Biochemist: The target is the virulence membrane protein PagC from Pectobacteriaceae. How does a small helical binder cover a greasy sheet of strands while accommodating the tyrosines and lysines around it?

Target: MKKTTLLLSTLIACAMGMSAAQATQTVSLGYAQAKVDDFKDPKGITAKYHYQGDSDLGIIGSFTYVSAEQTEYYQNSSSDVYKLKYYSLMAGPSYRFNDYVSVYGLAGIGRGKSSWEEGDAVRESGSESKSSFAYGAGIQITPVANWAIDIGYEGTKIYETRVDAFNIGVGYRF

Starting binder: WAEKIVEAFARFGQAMEEAEGDDEAEERVEKEFQLEMLELMDEMFDAALEDPDVSPEDKKVLRKMKELVREDMEELREALQ

A model of the two together, with the target as the first chain:
């Protein structure tokens, strides 16, 4: 069965094939940077799909992936490598205030994975992952017919660690 | 752009399935995906910057966003060599 990535690709393709008369769709890509306590800020990407029908209410979906790697060095020339990955899949309502500005809220699942590789031996090592509830919000600005600027935020708490991620991106409306 | 994004997700999903169980392969697939998405985003920046209907103020924002991603794109390319 499924991988989250394959499911997301299928949902995006179905939405594209559902070109309803008079509907407006925006696909956007963004640069994301997360903040995690006591770790290097993970960076990555966000992809979003926004569907707007006749009304001021619409729907938006998002996928975010960020990662970071941190190396600690020791006197004996050995080092440890720590890796942190976070990704999420969320969806929620949007509201169009006017022809230029929409806002949206998101809820869904975020998943964090941490892994580590120890020392001078090739053997290591371990990894741990956990899923948690994620939430988000953002603004999409469309000053012209075909282009949008998207600014968003998402947050979650995984194991006692808070992950806050911000993204800014460009969207194409068709 | 939407078609290119969908294709990128499809390749990512298949590549991750093929890399299952191999941490180094998974990491490489993930970095390749990130780079591909950043490259698509950069193409979108360029197209929007060439659109005469986009205001000078909005183009200034787009240029800053393009600069923001440039260093990460270069870092990913080096990691994948």
């Amino acid at each position: 069965m499924k991988k989250t990535t394959l499911l997301l690709s299928t949902l995006i393709a179905c939405a594209m094939g559902m070109s309803a008369a008079q509907a407006t769709q925006t696909v956007s890509l963004g640069y994301a940077q997360a903040k995690v306590d006591d770790f290097k800020d993970p960076k990555g990407i966000t992809a979003k799909y926004h569907y707007q029908g006749d009304s001021d209410l619409g729907i938006i979906g998002s996928f975010t992936y960020v990662s970071a790697e941190q190396t600690e060095y020791y006197q004996n020339s050995s080092s440890d490598v720590y890796k942190l990955k976070y990704y999420s899949l969320m969806a929620g309502p949007s509201y169009r205030f006017n022809d230029y500005v929409s806002v949206y809220g998101l809820a869904g699942i975020g998943r964090g994975k941490s892994s580590w590789e120890e020392g001078d031996a090739v053997r290591e090592s371990g990894s741990e992952s956990k899923s948690s509830f994620a939430y988000g919000a953002g603004i999409q600005i469309t000053p012209v017919a075909n282009w949008a600027i998207d600014i968003g935020y998402e947050g979650t708490k995984i194991y006692e660690t808070r992950v806050d991620a911000f993204n800014i991106g460009v969207g194409y409306r068709f | 752009w939407a078609e290119k994004i969908v294709e990128a997700f499809a390749r990512f999903g298949q590549a991750m399935e093929e890399a299952e169980g191999d941490d180094e392969a998974e990491e490489r697939v993930e970095k390749e995906f990130q780079l591909e998405m950043l490259e698509l985003m950069d193409e979108m920046f360029d197209a929007a910057l060439e659109d005469p209907d986009v205001s000078p103020e909005d183009k200034k924002v787009l240029r800053k966003m393009k600069e923001l991603v440039r260093e990460d794109m270069e870092e990913l390319r080096e990691a994948l060599q």

Structural biologist: Single and paired replacements in the binder probe that. Structures and outcomes alike are computed, with nothing measured at the bench.

Biochemist: Binder Met41, in helix 2, rests on target Leu29 and Gly30. Does Met41Glu bring about stronger binding?

Structural biologist: No, predicted binding matches the start. Glutamate keeps both contacts, probably through its methylenes.

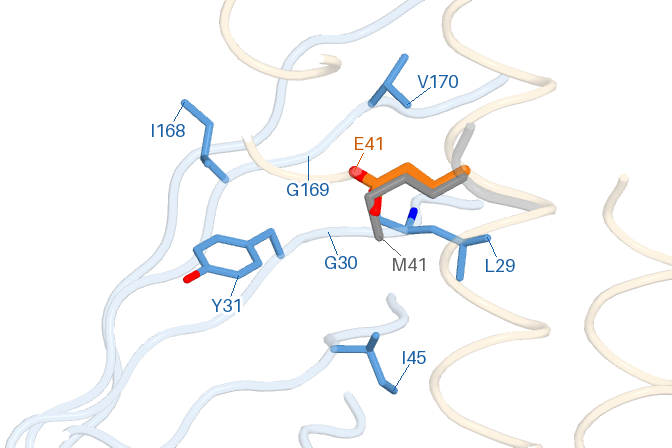
Met41Glu near target Leu29 and Gly30, with the old side chain gray, the new one orange and target residues blue. Throughout, dashed lines are the polar contacts of just the one model drawn; the text follows the consensus of the predictions, so the two can differ.

Biochemist: Phe9, in helix 1, touches target Ala47 and Phe63; Leu62, in helix 3, touches Val170. Can you tell me whether Phe9Tyr with Leu62Val damages the interface?

Structural biologist: Yes, predicted binding suffers badly, and no reliable pose emerges. Burying a hydroxyl or shortening a hydrophobic contact could be responsible.

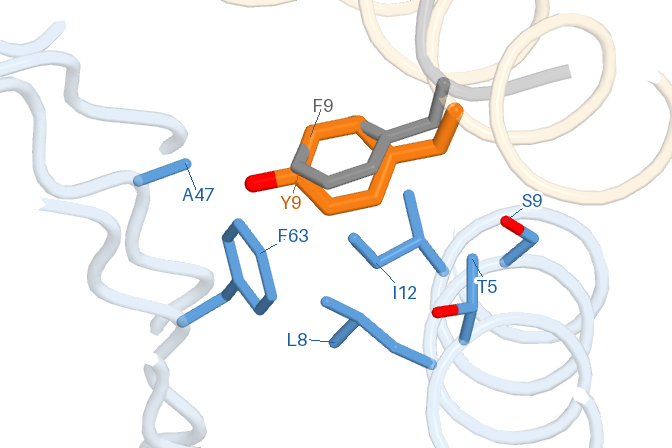
Phe9Tyr near target Ala47 and Phe63.

Biochemist: Does the binder bind better with just Phe9Leu at that spot?

Structural biologist: No, about the same in the prediction. Leucine loses target Ala47 but keeps Phe63, so a ring seems dispensable.

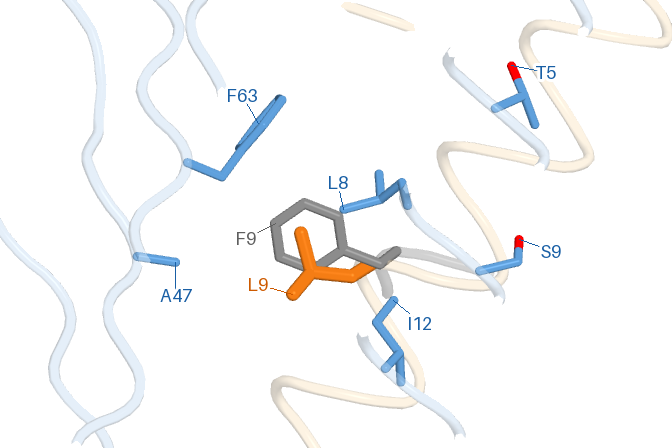
Phe9Leu near target Ala47 and Phe63.

Biochemist: Met37, in helix 2, lies against target Leu29 and Ile45. Say whether Met37Ile hurts or helps.

Structural biologist: Neither, as modelled. Isoleucine, similarly greasy, keeps both partners.

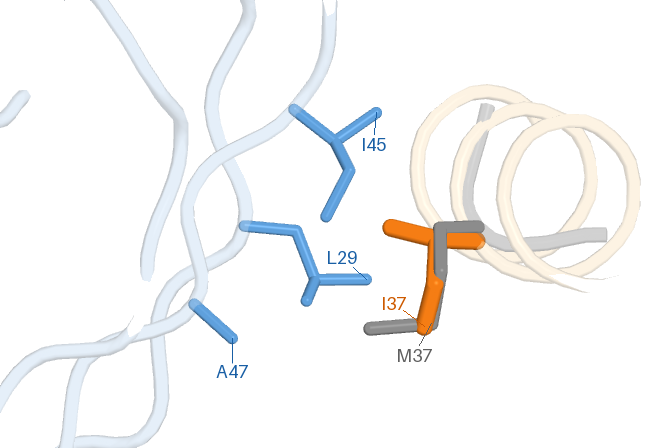
Met37Ile near target Leu29 and Ile45.

Biochemist: Phe12 has no steady partner, while Glu30, in helix 2, hydrogen-bonds to target Tyr65 and pairs with Lys85. Does Phe12Met with Glu30Lys hurt?

Structural biologist: Yes, predicted binding falls sharply, leaving no trustworthy pose. Lysine facing Lys85 suggests repulsion, though Met12 may contribute.

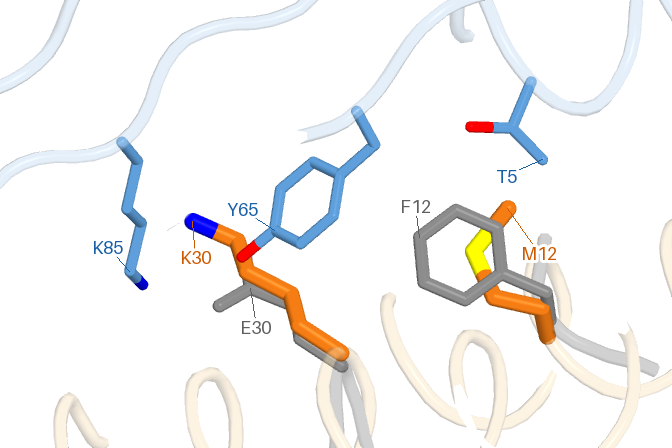
Glu30Lys and Phe12Met, laid onto the earlier design's pose, near target Tyr65 and Lys85.

Biochemist: Loop residue Asp53 grazes target Val144. Asp72, in helix 3, hydrogen-bonds to Tyr31 and pairs with Lys43. Does Asp53Glu with Asp72Ala strengthen binding?

Structural biologist: No, computed binding stays level. Glu53 still grazes Val144, and Ala72 only leans on Tyr31, so those polar links appear expendable.

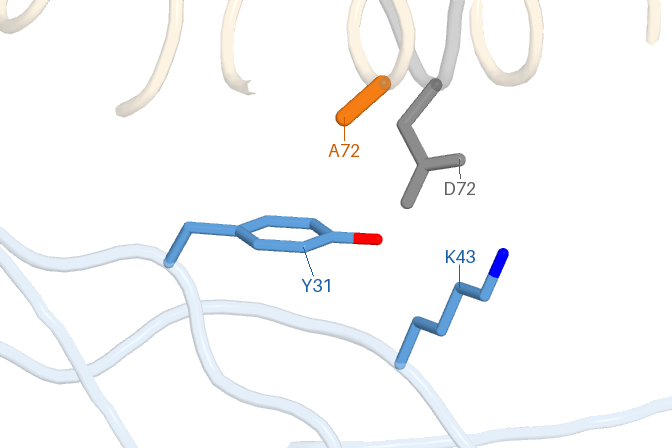
Asp72Ala near target Tyr31 and Lys43.

Biochemist: Ala10, in helix 1, has no regular contact. Does Ala10Gln damage the interface alongside Met41Glu, over target Leu29 and Gly30?

Structural biologist: No, binding is predicted to hold. Glu41 again keeps both contacts, and Gln10 merely brushes target Ser9 and Ala13.

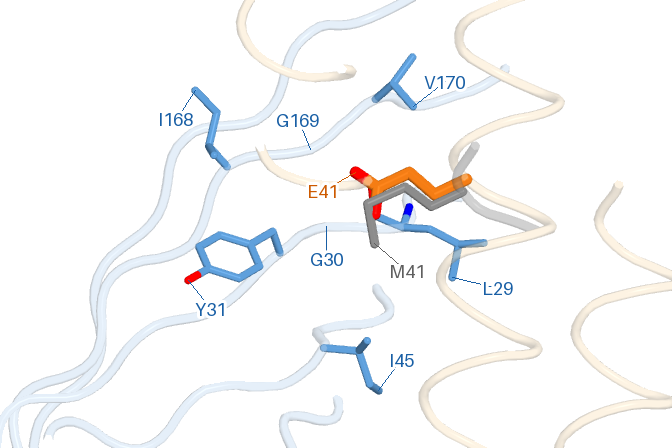
Met41Glu near target Leu29, Gly30 and Val170.

Biochemist: Glu3 lacks a steady partner, whereas Glu30 holds target Tyr65 and Lys85. Is binding better with Glu3Val and Glu30Pro?

Structural biologist: No, worse in the model. Val3 finds no partner either. Pro30 touches Tyr65 but forfeits the hydrogen bond and salt bridge, and may distort helix 2.

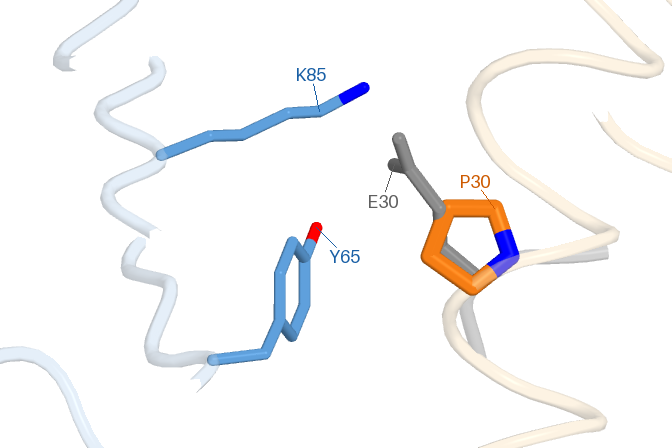
Glu30Pro near target Tyr65 and Lys85.

Biochemist: Say whether Ala10Gln alone, at that unengaged position, hurts or helps.

Structural biologist: Neither, by prediction. Glutamine skims target Ser9 and Ala13, apparently too lightly to matter.

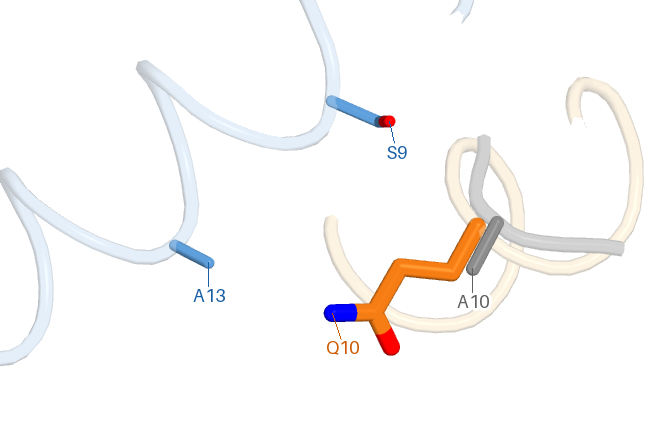
Ala10Gln near target Ser9 and Ala13.

Biochemist: Phe45, in helix 2, and Leu62 both touch target Val170. Does Phe45Leu with Leu62Phe hurt?

Structural biologist: No, it helps predicted binding and becomes the running best. Both keep Val170, Phe62 adds Ile149, and binder Met41 now reaches Val170. Moving the ring may fill this hydrophobic patch better, though neither replacement is tested alone.

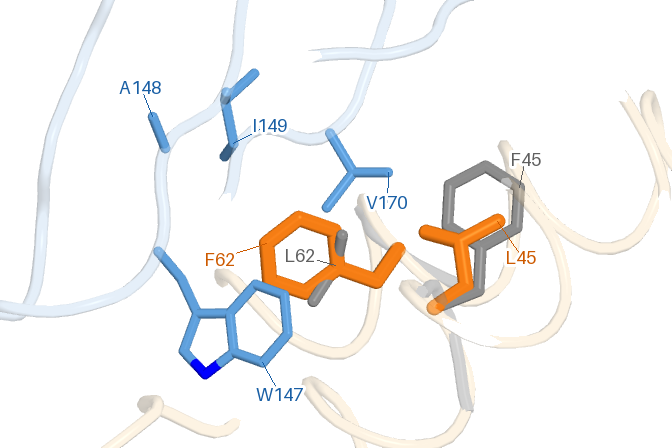
Leu62Phe and Phe45Leu near target Ile149 and Val170.

Biochemist: In helix 1, Val6 touches target Ile12 and Met16, and Glu17 grazes Lys2. Does Val6Phe with Glu17Arg bind more strongly than the running best?

Structural biologist: No, the predictions match. Phe6 sits on target Tyr49 instead, perhaps an even trade, and Arg17 has no lasting contact.

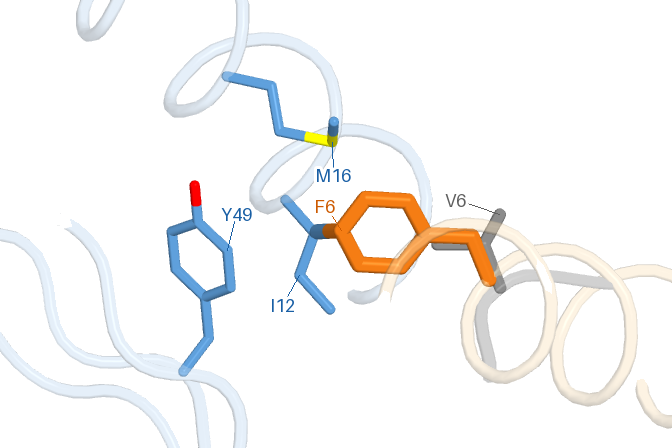
Val6Phe near target Ile12, Met16 and Tyr49.

Biochemist: In helix 2, Leu38 covers target Ile45, and Leu45 covers Val170. Can you tell me whether Leu38Val with Leu45Phe damages the interface?

Structural biologist: Yes, binding is expected to suffer. Val38 scarcely reaches Ile45. Phe45 keeps Val170, but binder Met41 loses it. Lost reach or crowding beside binder Phe62 could explain this.

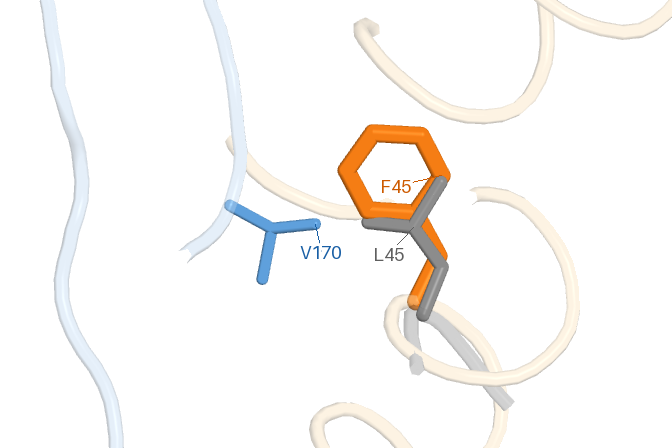
Leu45Phe near target Val170.

Biochemist: Also in helix 2, Glu27 pairs with target Lys83 but sits near Glu69, and Gln34 touches Tyr65. Is binding better with Glu27Asp and Gln34Glu?

Structural biologist: Yes, better as computed, and both carry forward. Asp27 bridges Lys83 and Lys85, Glu34 meets Ile45, and binder Glu30 gains Tyr87. The shorter acid plausibly suits the lysines while avoiding Glu69, but Glu34 may share the credit.

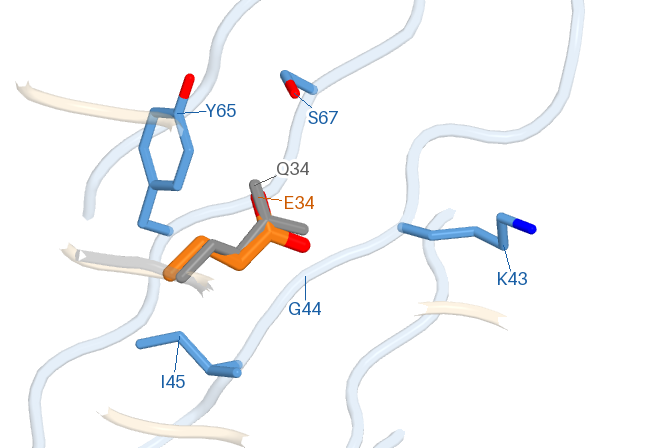
Gln34Glu near target Ile45 and Tyr65.

Biochemist: Phe9 now touches target Leu8, Ile12, Ala47 and Phe63, while binder Met16 grazes Tyr87. Say whether Phe9Thr with Met16Phe hurts or helps.

Structural biologist: It hurts predicted binding. Thr9 retains only Ile12, Phe16 has no steady partner, and binder Phe33 loses Phe63. Threonine is probably too small and polar here, although it isn't tested alone.

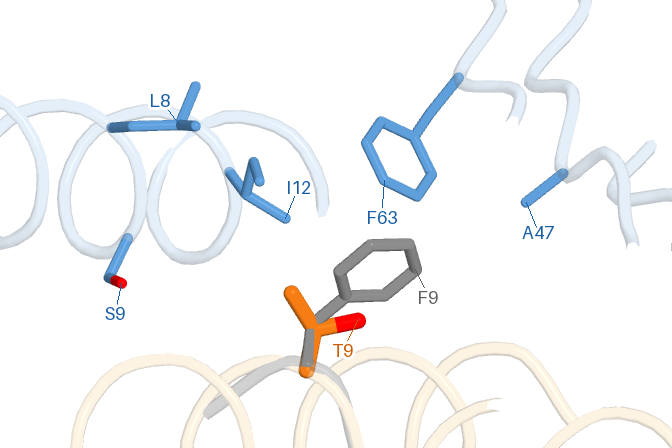
Phe9Thr near target Ile12, Ala47 and Phe63.

Biochemist: In helix 3, Met65 lies over target Ile168, Gly169 and Val170, and Asp72 touches Tyr31. Does Met65Asn with Asp72Arg hurt?

Structural biologist: No, modelled binding improves, making this the running best. Asn65 hydrogen-bonds to the backbone of Ile168, and Arg72 to that of Lys43 while keeping Tyr31. Either may help by satisfying an exposed backbone group.

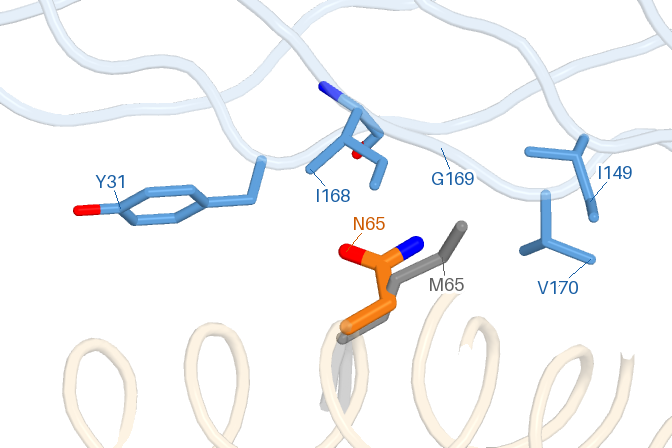
Met65Asn near target Ile168, Gly169 and Val170.

Biochemist: Ala2, at the start of helix 1, touches target Phe174. Does Ala2Pro bring about stronger binding?

Structural biologist: Yes, stronger binding is predicted, and it is kept. Proline contacts Val27 and Tyr172 as well as Phe174. Its ring likely adds packing where a helix tolerates it well, in the first turn.

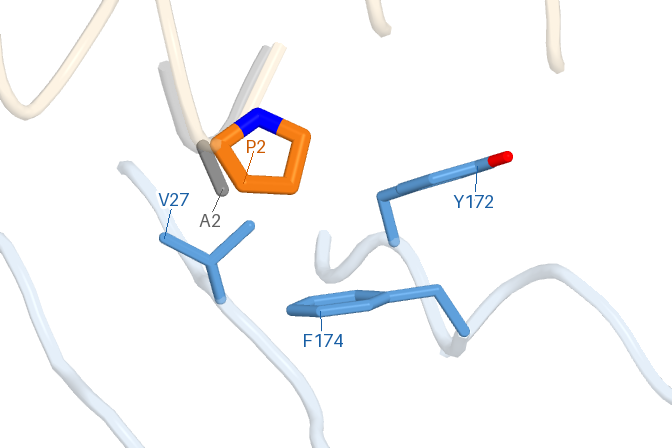
Ala2Pro near target Val27, Tyr172 and Phe174.

Biochemist: In helix 2, Asp23 pairs with target Lys113, and Glu34 rests on Gly44 and Ile45. Does Asp23Glu with Glu34Asp damage the interface?

Structural biologist: No, computed binding holds, so the running best stays. Glu23 keeps Lys113 and hydrogen-bonds to Ser127, perhaps offsetting the looser fit of Asp34.

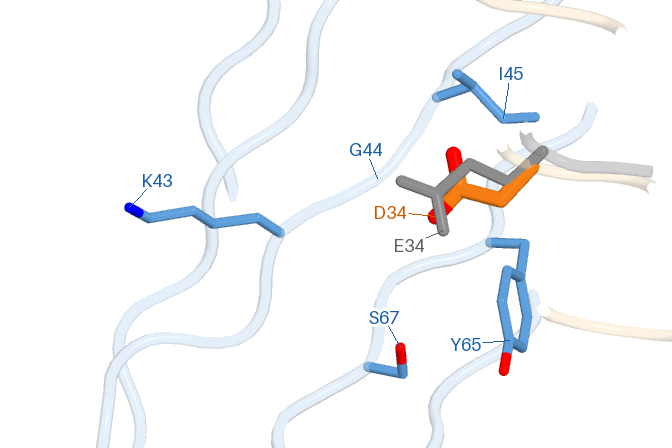
Glu34Asp near target Gly44 and Ile45.

Biochemist: Met41 now touches target Leu29, Gly30 and Val170; Glu78, in helix 3, has no steady contact. Is binding better with Met41Glu and Glu78Ala?

Structural biologist: No, about the same by prediction. Glu41 trades Val170 for a hydrogen bond to the Tyr31 backbone, seemingly an even exchange. Ala78 remains unengaged.

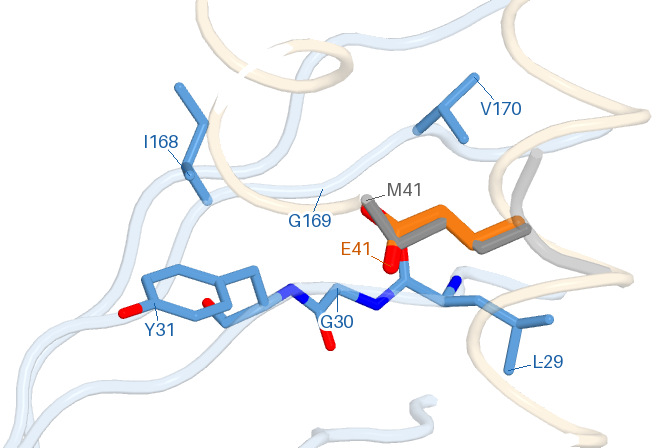
Met41Glu near target Leu29, Gly30, Tyr31 and Val170.

Biochemist: Which design is best overall?

Structural biologist: The one combining Ala2Pro, Glu27Asp, Gln34Glu, Phe45Leu, Leu62Phe, Met65Asn and Asp72Arg. It is predicted to bind far better than the start, with a confidently modelled interface.

Final binder: WPEKIVEAFARFGQAMEEAEGDDEAEDRVEKEFELEMLELMDEMLDAALEDPDVSPEDKKVFRKNKELVRERMEELREALQ

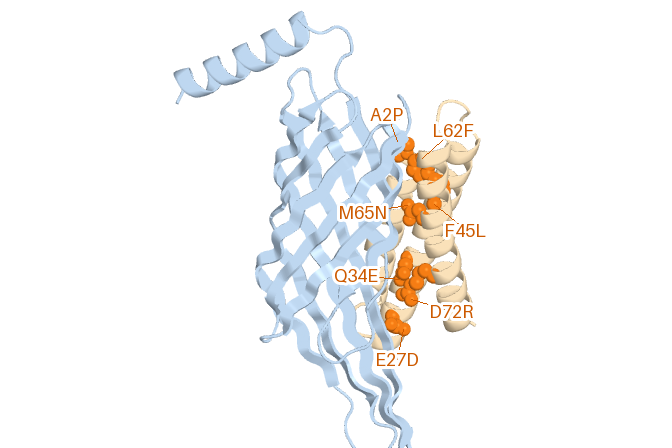
The final complex, with the target pale blue, the binder pale orange and side chains that differ from the start as orange spheres.

Biochemist: So what does this target want?

Structural biologist: The predictions favor broad hydrophobic coverage: binder Pro2 against target Val27, Tyr172 and Phe174; phenylalanine or leucine at 9 on Phe63; Leu38 on Ile45; and Leu45 with Phe62 over Val170. Binder Trp1, Ile5, Phe33 and Met44 also pack there, but are never varied.

Around that patch, they favor acids at binder 27 and 30 facing target Lys83 and Lys85, Glu34 beside Ile45, and Asn65 with Arg72 bonding to target backbone. Binder positions 10, 37 and 41 tolerate the replacements tried.

They argue against lysine or proline at binder 30, tyrosine or threonine at 9, valine at 38 or 62, and phenylalanine at both 45 and 62, though each of those warnings comes from a variant with two replacements.